Substitutions in a minibinder against Rhizopus hydroxyacylglutathione hydrolase

The target was hydroxyacylglutathione hydrolase from Rhizopus, or possibly one domain of it.

Target sequence: MIVKPVPCLQDNYAYLLLDQASKKAAVVDPVEPDNVFKALESYPDYTLSMILTTHHHYDHAGGNAKLLSKLSVPCYGGSNQVKAVTNVIKANETIRLGNIQIRALATAGHTMDHICYFAQENDDHAVFTGDW

Starting binder sequence: MNLNVDLDDERIRRNVRYLLKKLGLPPDTPAEALADLENKLLIVRVRNEKGEFIPGLIELDDDLEFKGIRSPVESYPSPKNGGRPRFFARFRNQ

This is the structural model for those sequences.
Amino acid sequence: MIVKPVPCLQDNYAYLLLDQASKKAAVVDPVEPDNVFKALESYPDYTLSMILTTHHHYDHAGGNAKLLSKLSVPCYGGSNQVKAVTNVIKANETIRLGNIQIRALATAGHTMDHICYFAQENDDHAVFTGDW
Amino acid sequence: MNLNVDLDDERIRRNVRYLLKKLGLPPDTPAEALADLENKLLIVRVRNEKGEFIPGLIELDDDLEFKGIRSPVESYPSPKNGGRPRFFARFRNQ
Repeated sequence: MIVKPVPCLQDNYAYLLLDQASKKAAVVDPVEPDNVFKALESYPDYTLSMILTTHHHYDHAGGNAKLLSKLSVPCYGGSNQVKAVTNVIKANETIRLGNIQIRALATAGHTMDHICYFAQENDDHAVFTGDW
Repeated sequence: MNLNVDLDDERIRRNVRYLLKKLGLPPDTPAEALADLENKLLIVRVRNEKGEFIPGLIELDDDLEFKGIRSPVESYPSPKNGGRPRFFARFRNQ
């Protein structure tokens, strides 16, 4: 799998998670969708297929509605407070991005809103922690 | 120590203390963990002497005891100025 950081705002990042087998991509916390689409120009054979949102704060979820105005894809988040969420995901629930398994990990003692995403492809692992 | 697991966290605390010992760090070093117990993994981060959180991946055996640890091959970015840590970390088997 490929992970591409996308600088957003002054001190934030979105992340592209790319499945090389299926040519599908997920984006984590796409606060500035135009920056995400610009980064995707380096991967022209990939299709953005889902949004993964760590929590509801503007500097993470604030671009969801704008991105969804351009693409119809599942938008995952930990609660209905996540802007434009379409799929509420629970702790330990999994999603597949081609060959990549993505597990939602809830922060201990935190609101049900905050999710860390733990991606796995064979022995290759990535964790996206948001504001953990 | 922040954990996303329930009351069986003493085994988790032992695994994090074992990590701290292997890194040559004091046992009271700030550390946080997220558990993926179905895969027998702990995602950890440990505060170093410079105040930076260093991510790690602890592998557990079937009894949820320490089996091994992986250092990240890549991490990006870590907040520098006392803000909440925001990062991704990537781990591969050696």

Every structure and binding effect described here was computed, and none was measured.

In the first candidate, the binder was altered by E32R and R45F. Its predicted grip on the target was thereby tightened. Both positions lay on neighboring strands facing the target's W132, and R32 stayed against it as E32 had. F45 gave up the arginine's hydrogen bond to the W132 backbone, but rested against both W132 and the target's T129. An aromatic ring plausibly suited a tryptophan neighbor, though the credit belonged to the pair. This became the running best.

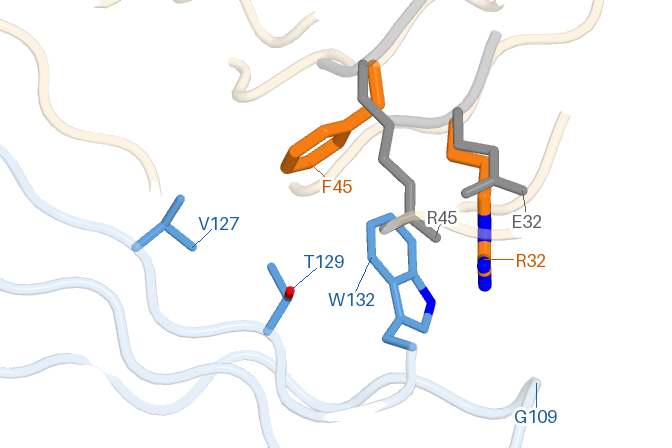
R45F and E32R near the target's V127, T129 and W132, with old side chains gray, new ones orange and target residues blue. Each close-up shows one of several predicted models, with close polar atoms joined by dashes; the description keeps to bonds found in a majority of the models.

From what the model said, A35F with E38D likely diminished binding. On the binder's first strand, F35 only grazed the target's L105, just like the alanine. In the following loop, D38 kept the glutamate's salt bridge to the target's R103. The contacts therefore left the decline unexplained, and the running best stood.

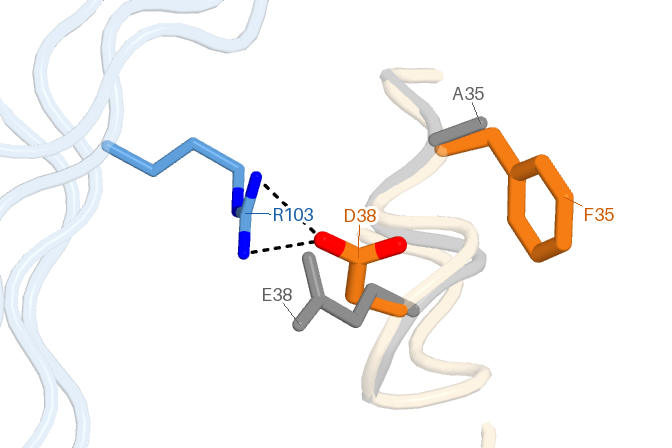
E38D and A35F, shown with the target's R103.

A note on L34M with F88M: predicted binding stayed about put. The binder's M34 touched the same target residues as the leucine, L105, C116 and W132, and added T107. On the sixth strand, M88 covered the target's V3, Y15 and F128, as the phenylalanine had. Both patches seemed to accept a flexible hydrophobic side chain, but with no clear gain, neither substitution was kept.

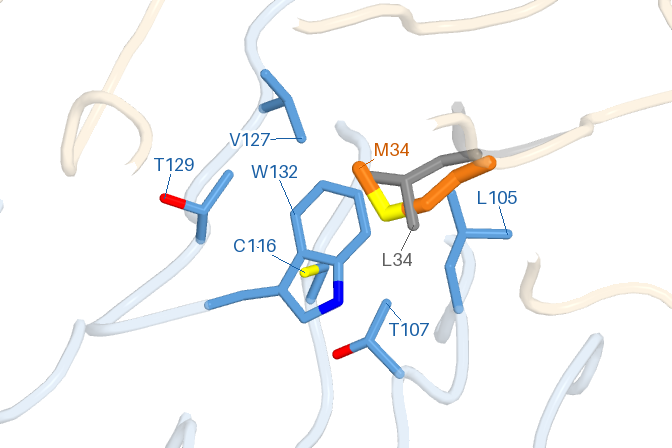
L34M among the target's L105, T107, C116 and W132.

R84S with F91G likely disfavored complex formation. The binder's loop residue R84 had leaned on the target's W132, and the serine found no steady partner. F91, on the sixth strand, had both lain against the target's H125 and hydrogen-bonded to it, backbone to backbone. Glycine did neither, and the binder settled in a different position. Glycine has no side chain and favors strands poorly, so it may have loosened that pairing. The candidate was dropped.

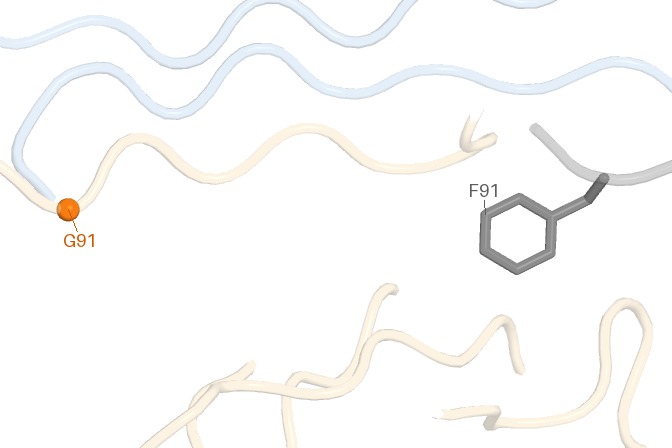
F91G, with the old binder laid onto the new pose and no target residue near enough to draw.

Next, E38Q with A89D was examined. Predicted binding to the target was diminished by it. The binder's neutral Q38 traded a salt bridge with the target's R103 for a hydrogen bond. On the sixth strand, D89 lost the backbone pairing that alanine had made with the target's V127, and the binder moved. Aspartate is a poor strand former, and its charge probably sat badly beside valine, though either substitution could have contributed. The running best was unchanged.

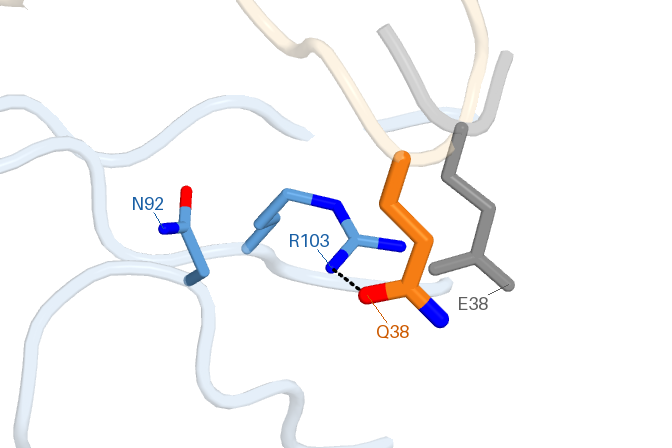
E38Q with the target's N92 and R103.

The binder was then altered by P77I and F91Q. Its predicted grip was greatly loosened, to the point that the model could not place it with confidence. In the running best, the loop residue P77 had no steady target contact, whereas F91 lay against the target's H125. That cast suspicion on losing the ring, although removing a proline could also have reshaped the loop. Both substitutions were discarded.

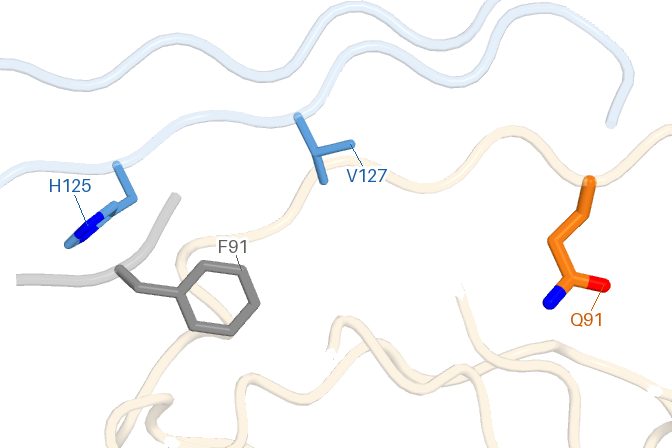
F91Q near the target's H125 and V127, with the variant laid onto the earlier design's pose.

According to the model, R90E with N93A likely diminished binding a great deal, again leaving no trustworthy arrangement of the complex. The binder's R90 had formed a salt bridge with the target's D124 and a hydrogen bond to its M1 backbone. N93, just past the same strand, had hydrogen-bonded to the target's D123. Glutamate would bring a negative charge toward those aspartates, so repulsion was a reasonable guess. Neither change was retained.

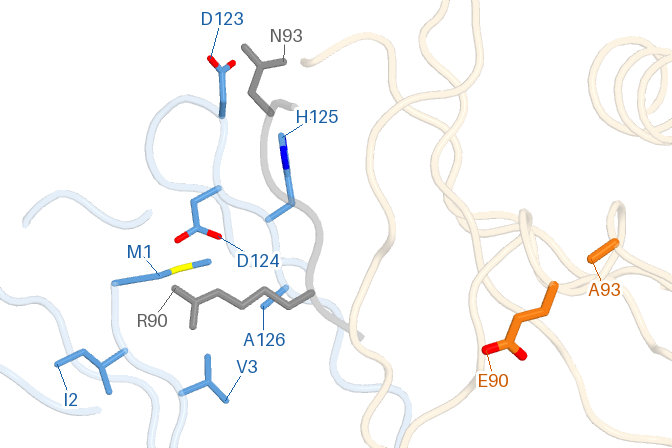
R90E and N93A near the target's M1, D123 and D124, with the variant laid onto the earlier design's pose.

As for R86K with F91L, predicted binding went down. The binder's loop residue R86 had touched the target's G130 and D131, while lysine held no steady contact. L91 lost both the side-chain contact and the backbone pairing with the target's H125, and the binder was displaced. Every replacement of F91 had now fared poorly, always alongside another change, which hinted that hydrophobicity alone could not stand in for the ring. The running best stayed.

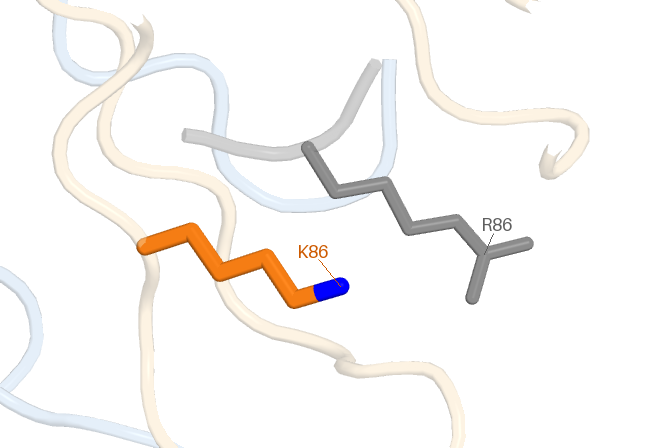
R86K, with the old binder laid onto the new pose and no target residue close enough to show.

N4L with D36Y likely disfavored complex formation. The binder's N4, in a loop, had merely brushed the target's A106 and T107, and leucine made no lasting contact. On the first strand, Y36 still touched the target's R103 and F118, but a hydrogen bond to R103 replaced the aspartate's salt bridge. The binder's E38 also lost some contact with R103. That arginine seemed to prefer an acidic partner, and the candidate was set aside.

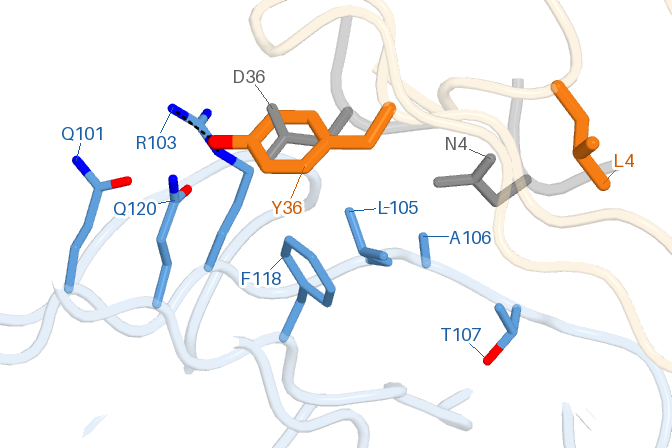
D36Y and N4L with the target's R103, A106, T107 and F118.

Then L41Y with Y76I was examined. Predicted binding was enhanced by it. On the binder's second strand, Y41 kept the leucine's contacts with the target's F118 and H125 and added a hydrogen bond to H125. Tyrosine offers a ring and a hydroxyl, a plausible match for phenylalanine beside histidine. On the fifth strand, I76 reached the target's Y13 as well as P5, which the tyrosine had already touched. The pair went forward together as the running best.

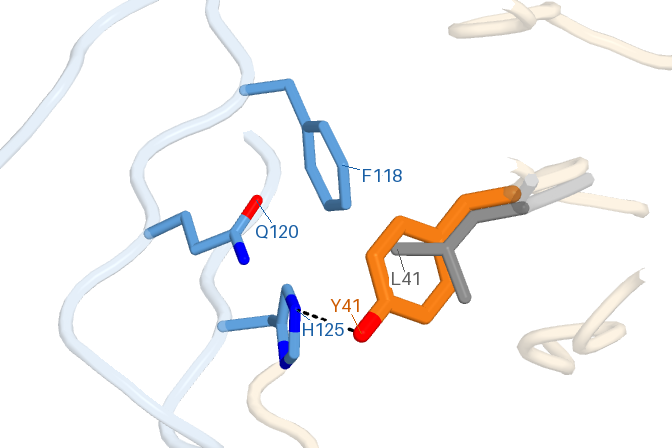
L41Y with the target's F118, Q120 and H125.

The binder was next altered by R32V and P79N. Its modelled grip was thereby loosened sharply. In the running best, R32 both rested on the target's W132 and hydrogen-bonded to its backbone, and valine kept only the resting contact. The binder's N79 touched the target's D11, as the proline had. The missing bond, or a floppier loop without proline, might have mattered, but the contacts changed little for so large a fall. Neither substitution was carried forward.

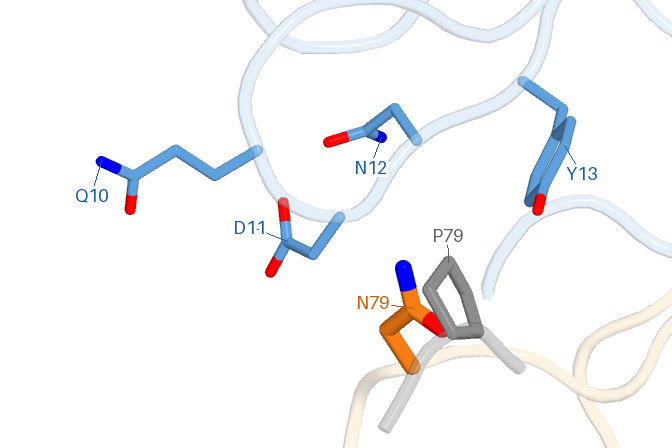
P79N beside the target's Q10, D11, N12 and Y13.

From what the model said, D6K with N93R likely had little effect on binding. The binder's loop residue D6 had only skimmed the target's A108, and lysine found no steady contact. R93 stayed against the target's D123 and hydrogen-bonded to it through the backbone, without forming a salt bridge. A backbone bond needs no particular side chain, which may explain the tolerance. The running best was left as it was.

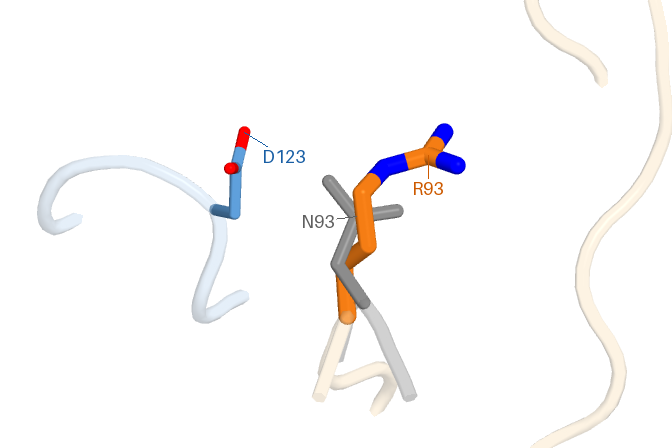
N93R with the target's D123.

A note on R86D with R90F: predicted binding went up. The binder's R86 had by then been making salt bridges with the target's D59 and D131 and a hydrogen bond to N12. D86 gave these up and made a backbone hydrogen bond to the target's T129. F90 surrendered the salt bridge to the target's D124 and the bond to M1, but spread across M1, D124, H125 and A126. The binder's R92 took over the bond to the M1 backbone.

So position 90 did not need a positive charge. Broad contact from a ring may have outweighed exposed salt bridges, which compete with water, although the two substitutions were never separated. This became the running best.

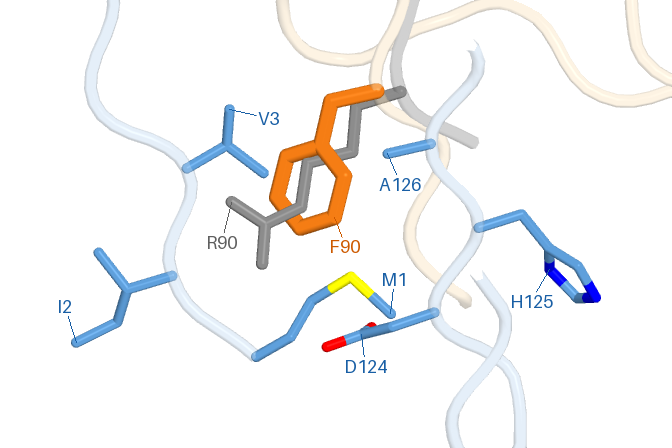
R90F with the target's M1, D124, H125 and A126.

S71P with P85V likely disfavored complex formation, and strongly so. Binder position 71 had no steady hold on the target as either serine or proline. P85 had rested against the target's W132, and valine lost that contact. Both positions lay in loops, and since proline restricts the backbone, adding one and removing another may have disturbed the binder's shape. The candidate was dropped.

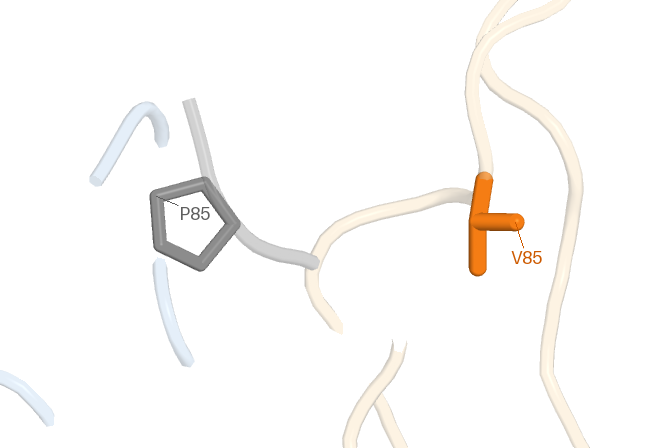
P85V, with the old binder laid onto the new pose and no target residue within drawing range.

Next, V5P with I43A was examined. Predicted binding was greatly diminished by it. Binder position 5, in a loop, had no stable target contact before or after. On the second strand, I43 had spanned the target's F118 and V127, while alanine reached only F118. The binder's Y41 also lost its hydrogen bond to the target's H125. The smaller side chain probably left a hydrophobic gap, though the proline may have added strain. The running best held.

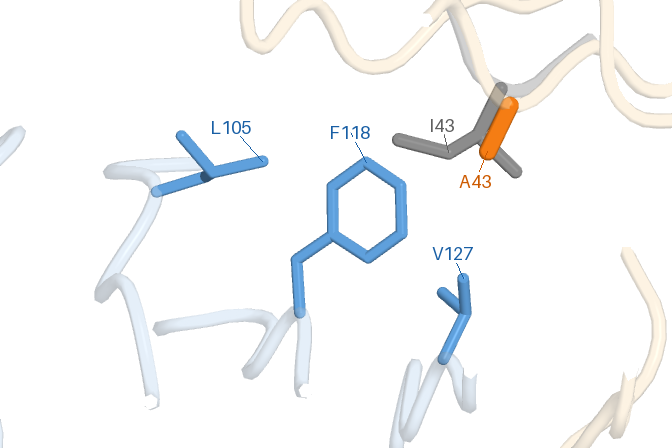
I43A with the target's L105, F118 and V127.

The binder was then altered by A33N and R84V. Its predicted grip was thereby loosened. On the first strand, N33 only grazed the target's W132, as alanine had. V84 exchanged the arginine's contact with the target's D131 for contacts with T129 and W132, while the binder's P85 lost touch with W132. Like the earlier serine, valine may have suited this loop less well than a long basic side chain near an aspartate. Neither substitution was kept.

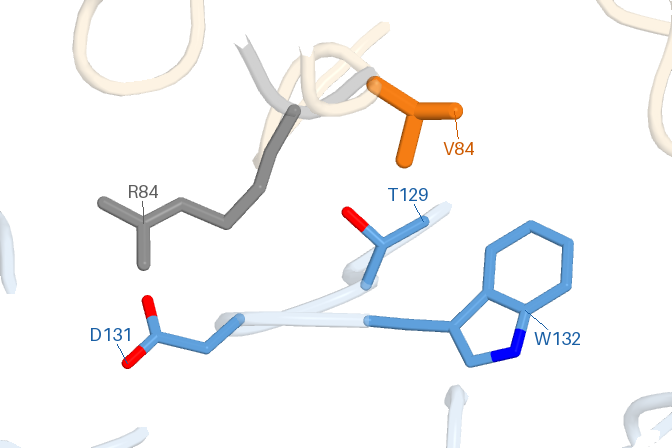
R84V with the target's T129, D131 and W132.

According to the model, F45M with R70E likely diminished binding severely. The binder's M45 still touched the target's W132 but no longer T129. On the fourth strand, R70 had hydrogen-bonded to the target's H125 and the backbone of D123, and glutamate lost both bonds, presumably because it cannot donate them as arginine does. The binder's D86 also came close to the like-charged target residue D131. This candidate was discarded.

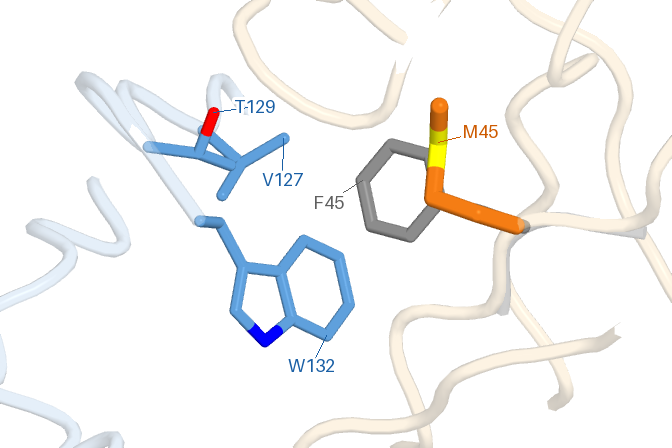
F45M with the target's V127, T129 and W132.

The best design overall was thus the one reached with R86D and R90F, which also carried E32R, R45F, L41Y and Y76I. It was predicted to bind far better than the starting binder, with a confidently modelled interface.

Final binder sequence: MNLNVDLDDERIRRNVRYLLKKLGLPPDTPARALADLENKYLIVFVRNEKGEFIPGLIELDDDLEFKGIRSPVESIPSPKNGGRPDFFAFFRNQ

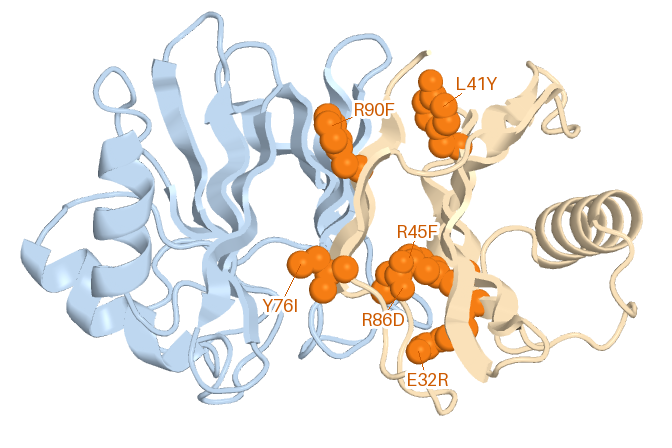
The whole final complex, with the target pale blue, the binder pale orange and side chains that differ from the start as orange spheres.

So what did this target want? With the caution that substitutions always came in pairs, the predictions favored a binder strand whose F87, A89 and F91 paired through the backbone with the target's T129, V127 and H125. Along it they favored rings at 90 and 91, and either phenylalanine or methionine at 88. On the neighboring strands they favored a hydrophobic residue at 34, a full-sized one at 43, tyrosine at 41 beside the target's F118 and H125, phenylalanine at 45 against its W132, and isoleucine at 76 by its P5 and Y13.

Around that core, the predictions favored the acidic D36 and E38 facing the target's R103, and arginines at binder positions 32, 70 and 84. They went against candidates that put acids at 70, 89 or 90, shrank I43, replaced F91, or added or removed loop prolines.